Side-chain replacements in a minibinder for a bacterial methyltransferase

The target is a bacterial methylated-DNA--[protein]-cysteine S-methyltransferase.

Target sequence: MLKVSSQLNQYFEGVRQTFDLKVDLNMSTFFINTLEEVKKIPYGSTMSYKDIANNIKSPKGYRAVANANARNPIPIIIPCHRVIKSNGELGGYGGGSILKNKLIEFEKDT

Starting binder sequence: QPPSVAVKYYALILKEFAGLPEGSDEEKVLEKAEEMLNVLDANEGYIKSEDPDLYEEAVKELQ

The predicted pose of the binder on its target:
């Protein structure tokens, strides 16, 4: 198993789309459920905060989903940048919407 | 040695979380990003949320 930094370099080089890493999330059940659902979003795809909330059986909780997504401790590996608003707008991301858009477009093009 | 692409990316995240203006001390931000990746690498393939809020702690040190 390659180091985290090596797999991230491969991702940014466009030759890695999935990560072979062990992830141990010791967070609240709601945060774990949210981030594990985010982890399932395929490379090059997006889901809405509302979709995630529905998938974790908390359909009114999309703001709490956005908060959990923003508290993601390992960006890229858990692909929080792939979560957007239902209307297609980017919404928040820890690094700002410009970086989030660049990541979404990067994945579409590779 | 120049920073890796992963270090550069995480530095951009830290800069935006900390609310640092353009032209902020990029060397310090890159150092913090590298420290974060070194911690993740030292966990021998485990990524624990108990190394927790790595971004939040790095943000505090940059502020």
């Amino acid at each position: 198993m390659l180091k985290v930094s090596s797999q991230l370099n491969q991702y940014f080089e466009g030759v890695r789309q999935t990560f072979d890493l062990k992830v141990d999330l010791n967070m609240s059940t709601f945060f774990i459920n949210t981030l594990e659902e985010v982890k399932k979003i395929p490379y090059g795809s997006t889901m809405s905060y509302k979709d995630i909330a529905n998938n974790i059986k908390s359909p009114k909780g999309y703001r709490a989903v956005a908060n959990a997504n923003a508290r993601n401790p390992i960006p890229i590996i858990i692909p929080c940048h792939r979560v957007i608003k239902s209307n297609g707008e980017l919404g928040g991301y820890g690094g700002g919407s410009i970086l989030k858009n660049k990541l979404i477009e990067f994945e579409k093009d590779t | 040695q120049p920073p890796s692409v992963a270090v550069k990316y995480y530095a951009l995240i830290l800069k935006e979380f900390a609310g640092l203006p353009e032209g902020s001390d990029e060397e310090k931000v890159l150092e913090k990003a590298e420290e974060m990746l070194n911690v993740l690498d030292a966990n021998e393939g485990y990524i624990k949320s108990e190394d927790p809020d790595l971004y939040e702690e790095a943000v505090k040190e940059l502020q």

All structures here are computed rather than measured, so read every effect on binding as a prediction.

Candidate 1. The reference, meaning the best design so far, is initially the starting binder. What does p.Asp41Val do in its second helix?

Prediction: The replacement is deleterious. Binder Asp41 rests against target Lys3 and Ser5 and hydrogen-bonds to the Val4 and Ser5 backbone and the Ser5 side chain. Valine's side chain cannot form these bonds, which may be why the candidate has no reliable modelled pose.

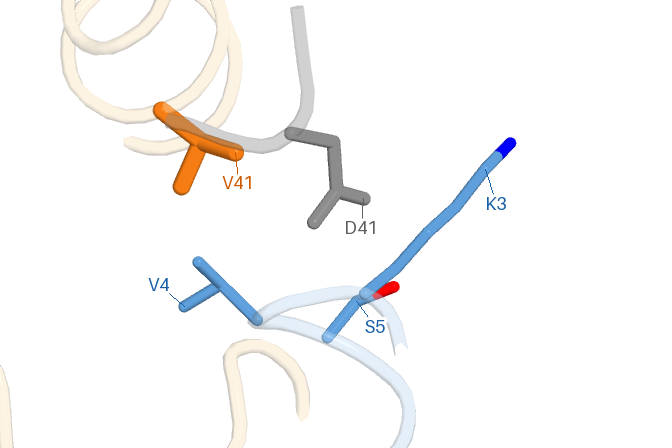
Binder p.Asp41Val is overlaid on the reference pose, with the old side chain gray, the new one orange, and target Lys3, Val4 and Ser5 blue. These views use one predicted model apiece and draw its polar contacts as dashes; a bond that most other predictions lack is treated as absent in the text.

Candidate 2. How does a longer, more flexible side chain fare there, with p.Asp41Met?

Prediction: It is deleterious, and the binder's placement is uncertain. Methionine offers reach, but its largely nonpolar side chain is probably a poor partner for the polar groups of target Val4 and Ser5.

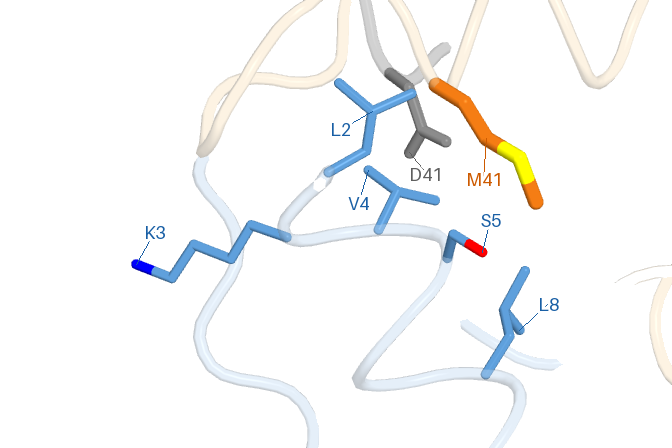
Binder p.Asp41Met is shown with target Leu2, Lys3, Val4, Ser5 and Leu8.

Candidate 3. What about a small polar residue, with p.Asp41Ser?

Prediction: Serine is expected to be deleterious, and no dependable pose emerges. Its hydroxyl can hydrogen-bond, but the shorter, uncharged side chain may not bridge target Val4 and Ser5 as aspartate does.

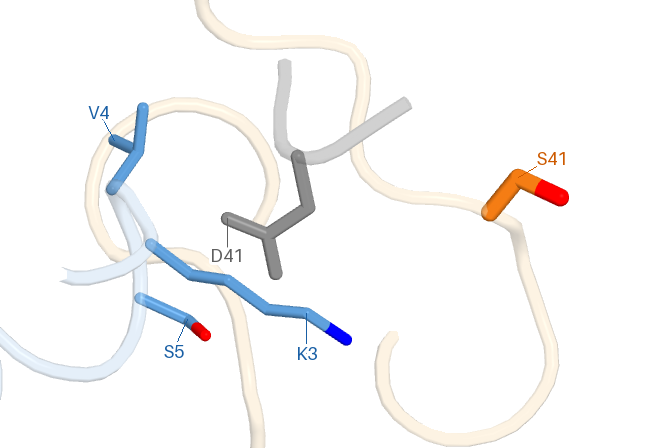
Binder p.Asp41Ser is overlaid on the reference pose beside target Lys3, Val4 and Ser5.

Candidate 4. What follows from p.Asp41Thr, which combines a hydroxyl with a branched shape?

Prediction: The effect is deleterious, so the starting binder remains the reference. The new contacts cannot be read with confidence, but a hydroxyl again seems an inadequate substitute for the carboxylate facing target Val4 and Ser5.

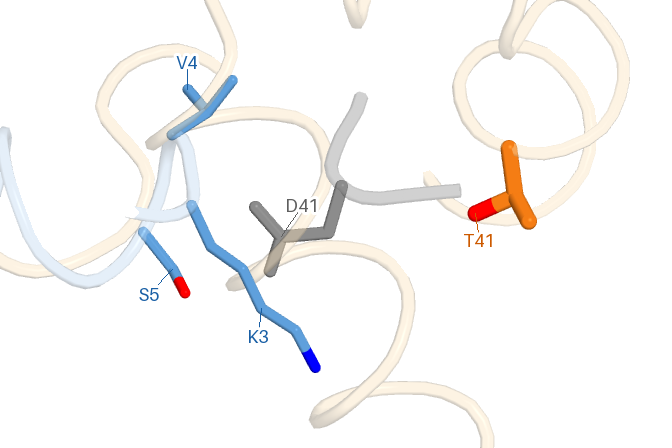
Binder p.Asp41Thr is overlaid on the reference pose beside target Lys3, Val4 and Ser5.

Candidate 5. What happens with p.Tyr9Trp in the binder's first helix?

Prediction: This replacement is beneficial, and the candidate becomes the reference. Tyrosine lies against target Phe12, while tryptophan keeps that contact and also reaches target Leu99 and Leu103. The larger ring plausibly covers more of this hydrophobic helical surface. Elsewhere, binder Glu16 and Asp41 exchange packing for hydrogen bonds to the backbone of target Gly95 and Lys3, respectively.

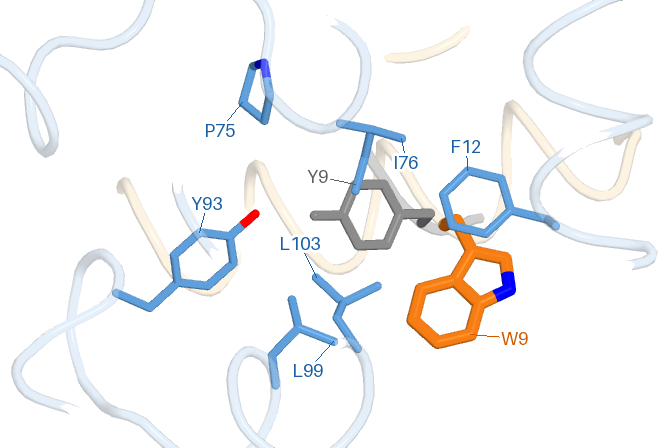
Binder p.Tyr9Trp appears among target residues including Phe12, Leu99 and Leu103.

Candidate 6. What is the effect of removing the neighboring hydroxyl through p.Tyr10Phe?

Prediction: Removal is deleterious, and Tyr10 stays. Binder Tyr10 touches target Leu8 and Ile76 and hydrogen-bonds to the Pro75 backbone. Phenylalanine keeps only the Leu8 contact, and binder Ile13 also loses touch with Pro75. The hydroxyl appears to help hold this helix against the target loop.

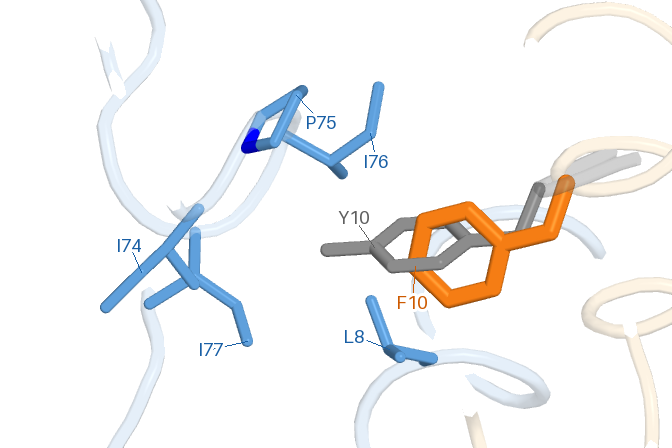
Binder p.Tyr10Phe is shown with target Leu8 and Ile74 through Ile77.

Candidate 7. How do p.Phe17Arg in the first helix and p.Asp41Asn in the second perform together?

Prediction: The pair is deleterious and is dropped. Binder Phe17 contacts target Tyr93 and Gly94, whereas arginine retains only Gly94. Binder Asn41 preserves the hydrogen bonds to target Val4 and Ser5 but loses the bond to Lys3 and the packing against Leu2 and Val4. Neither replacement is tested alone, so either could be responsible.

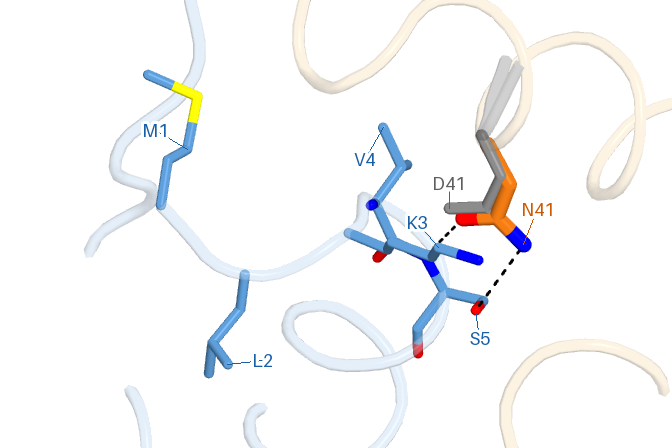
Binder p.Asp41Asn is shown with target Met1 through Ser5.

Candidate 8. What does a large aromatic ring do at position 41, with p.Asp41Trp?

Prediction: It is strongly deleterious, leaving no trustworthy pose. Tryptophan removes the carboxylate that bonds to target Lys3, Val4 and Ser5, and its bulk may be hard to accommodate so near the target backbone.

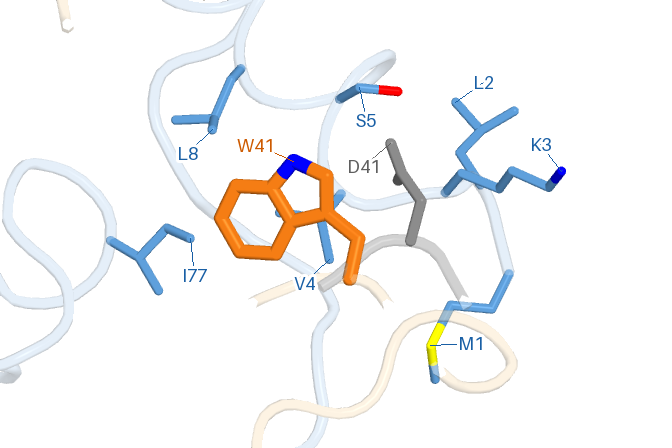
Binder p.Asp41Trp appears with target Met1 through Ser5, Leu8 and Ile77.

Candidate 9. How does p.Phe17Met compare with the reference?

Prediction: The replacement is neutral, and the reference stands. Where phenylalanine lies against target Tyr93 and Gly94, methionine only grazes Ala70 and Gly94, and binder Glu16 loses a hydrogen bond to target Gly96. These sparser contacts do not explain the similar outcome.

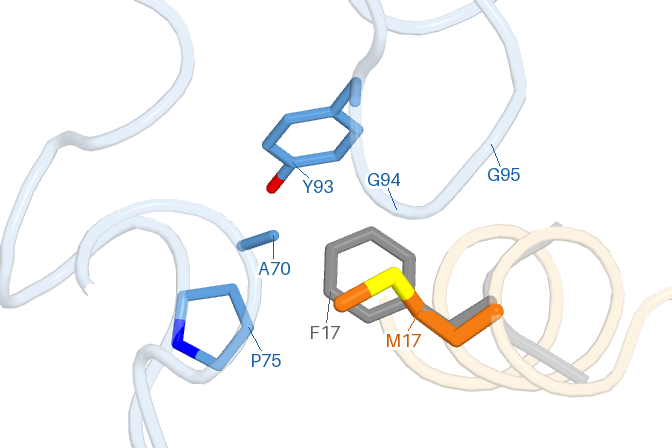
Binder p.Phe17Met is shown near target residues including Ala70, Tyr93 and Gly94.

Candidate 10. What comes of p.Ala6Asn, early in the first helix?

Prediction: A strongly deleterious effect is expected. Binder Ala6 sits against target Leu8 and Asn9, and its backbone hydrogen-bonds to Asn9. With asparagine the binder cannot be placed reliably, suggesting that this close approach between helices leaves little room for a larger polar group.

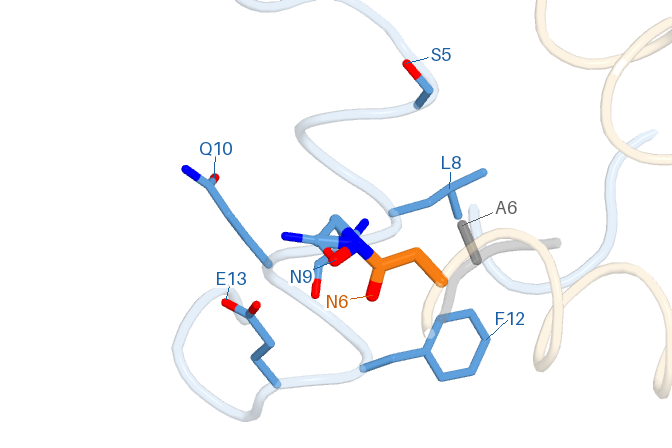
Binder p.Ala6Asn appears with target residues including Leu8, Asn9 and Phe12.

Candidate 11. What if p.Phe17Arg is paired with p.Glu56Tyr in the third helix?

Prediction: The combination is strongly beneficial, and both replacements enter the reference. Binder Arg17 gives up phenylalanine's packing against target Tyr93 and Gly94, instead hydrogen-bonding to the Ala70 backbone and, through its own backbone, to that of Gly94. Binder Glu56 has no consistent target contact, but Tyr56 lies against target Arg71 and Pro73 and bonds to the Arg71 backbone. A broader hold on this region may explain the gain, though neither replacement can be credited separately.

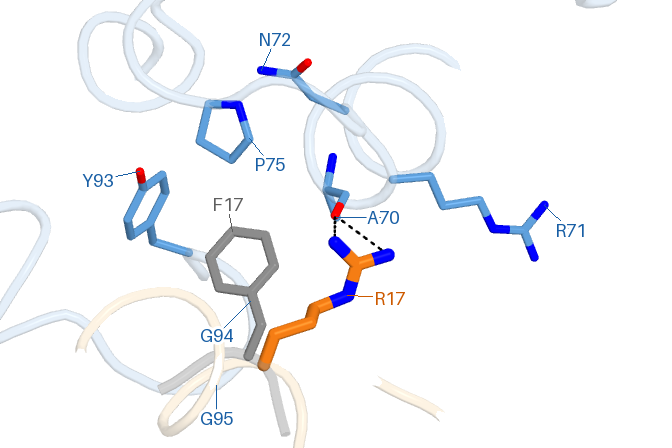
Binder p.Phe17Arg is shown with target residues including Ala70, Arg71, Tyr93 and Gly94.

Candidate 12. What does p.Ser4Tyr do in the loop before the first helix?

Prediction: It is strongly deleterious and is not kept. Serine brushes target Asn9, while tyrosine finds no lasting partner. Nearby, binder Ala6 loses its contact with target Leu8 and its hydrogen bond to Asn9, so the large ring may disturb how the helix begins its approach.

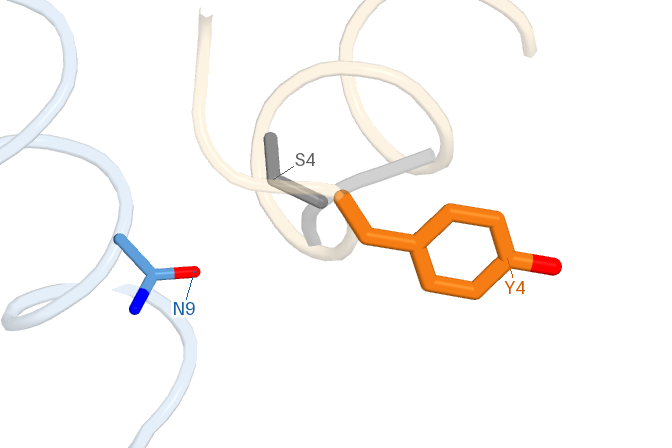
Binder p.Ser4Tyr is shown beside target Asn9.

Candidate 13. How does the second helix respond to p.Leu37Arg?

Prediction: The change is strongly deleterious. Binder Leu37 makes only glancing contact with target Leu8, yet arginine leaves the bound arrangement uncertain. That contact hardly explains the loss; perhaps leucine supports the binder's own hydrophobic packing, which a charge would upset.

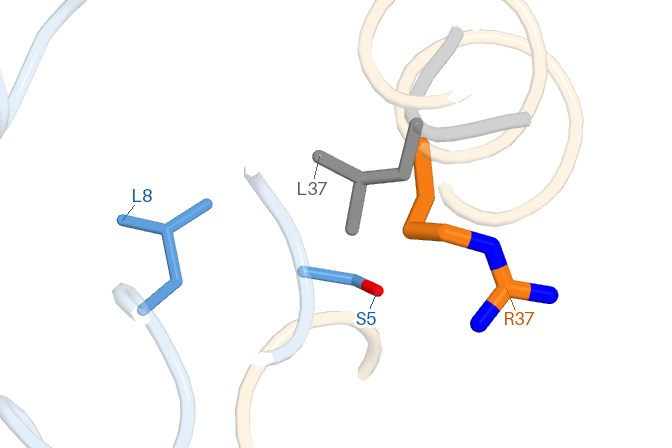
Binder p.Leu37Arg appears with target Ser5 and Leu8.

Candidate 14. What results from p.Pro52Ala in the third helix?

Prediction: Alanine is beneficial and is carried forward in the reference. Both residues touch target Pro73, so the direct contact does not explain the gain. Binder Trp9 adds target Lys102, binder Ser49 adds target Leu25, and binder Arg17 bonds to the target Asn72 backbone. Meanwhile, binder Tyr55 leaves target Pro73 and Pro75, and binder Tyr56 loses its bond to target Arg71. Alanine generally suits helices better than proline and may let the interface resettle.

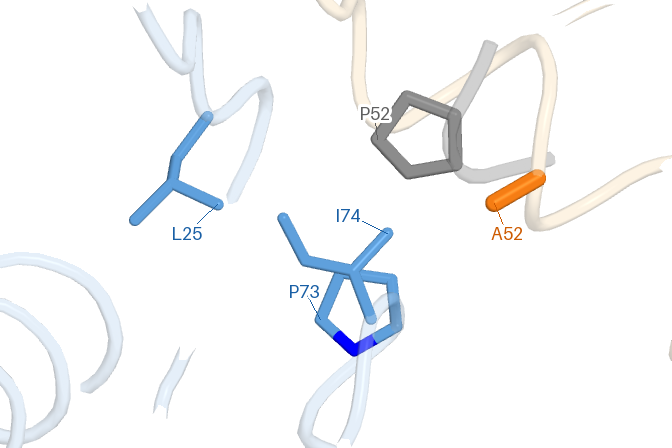
Binder p.Pro52Ala is shown with target Leu25, Pro73 and Ile74.

Candidate 15. What happens when p.Ile47Ala shortens a side chain on the binder's strand?

Prediction: Shortening is deleterious, so Ile47 remains. The backbone hydrogen bonds to target Lys22 and Asp24 survive, as does contact with Ile74, but alanine no longer reaches Val4 or Val23. Strand pairing apparently works best with hydrophobic bulk beside it.

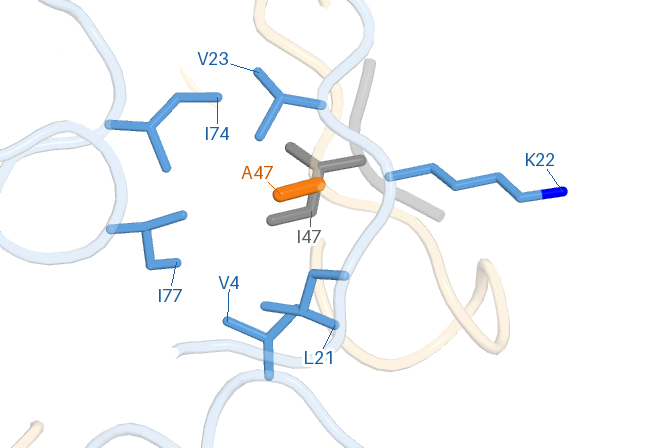
Binder p.Ile47Ala appears among target residues including Val4, Lys22, Val23 and Ile74.

Candidate 16. What is the effect of p.Met36Gly in the second helix?

Prediction: Glycine is strongly deleterious, and the reference is unchanged. Methionine only skims target Pro73, and glycine has no persistent target contact. Despite some added contacts elsewhere, binder Tyr10 loses its hydrogen bond to target Pro75. Glycine may loosen the helix or remove internal support for the binding face.

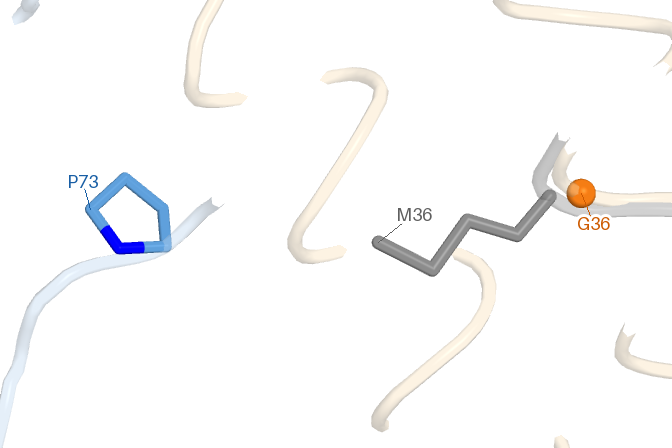
Binder p.Met36Gly is shown beside target Pro73.

The best design overall is candidate 14, which carries p.Tyr9Trp, p.Phe17Arg, p.Pro52Ala and p.Glu56Tyr. Together these are predicted to be strongly beneficial relative to the start, and the interface is modelled with confidence.

Final binder sequence: QPPSVAVKWYALILKERAGLPEGSDEEKVLEKAEEMLNVLDANEGYIKSEDADLYYEAVKELQ

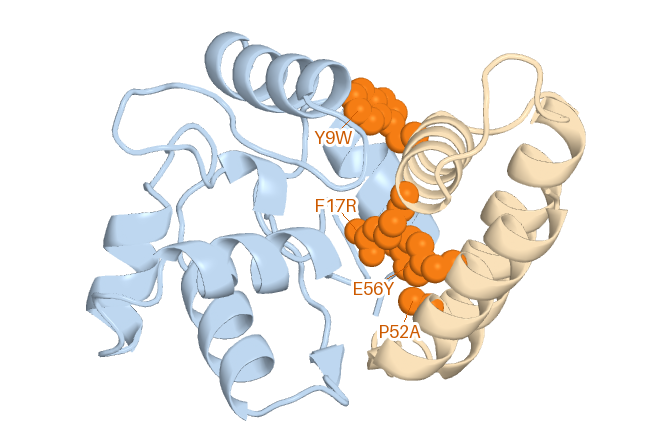
The whole final complex shows the target in pale blue and the binder in pale orange, with side chains that differ from the start as orange spheres.

Against this target, the predictions favor hydrophobic coverage combined with hydrogen bonds to exposed backbone. In the binder's first helix, that means a small Ala6 against target Leu8 and Asn9, a broad Trp9 over target Phe12, Leu99 and Leu103, and a Tyr10 hydroxyl directed at target Pro75. Binder Asp41 is preferred beside target Val4 and Ser5, while binder Ile47 supplies nonpolar bulk where its strand pairs with target Lys22 and Asp24. Around target Asn72 and Pro73, the predictions favor binder Arg17 and Tyr56 as a pair, with alanine rather than proline at position 52.

They disfavor giving up the binder's Asp41 carboxylate, Tyr10 hydroxyl or Ile47 bulk, and placing tyrosine at position 4 or asparagine at 6. They also argue against glycine at 36 and arginine at 37, where residues that scarcely meet the target still appear to matter greatly for predicted binding.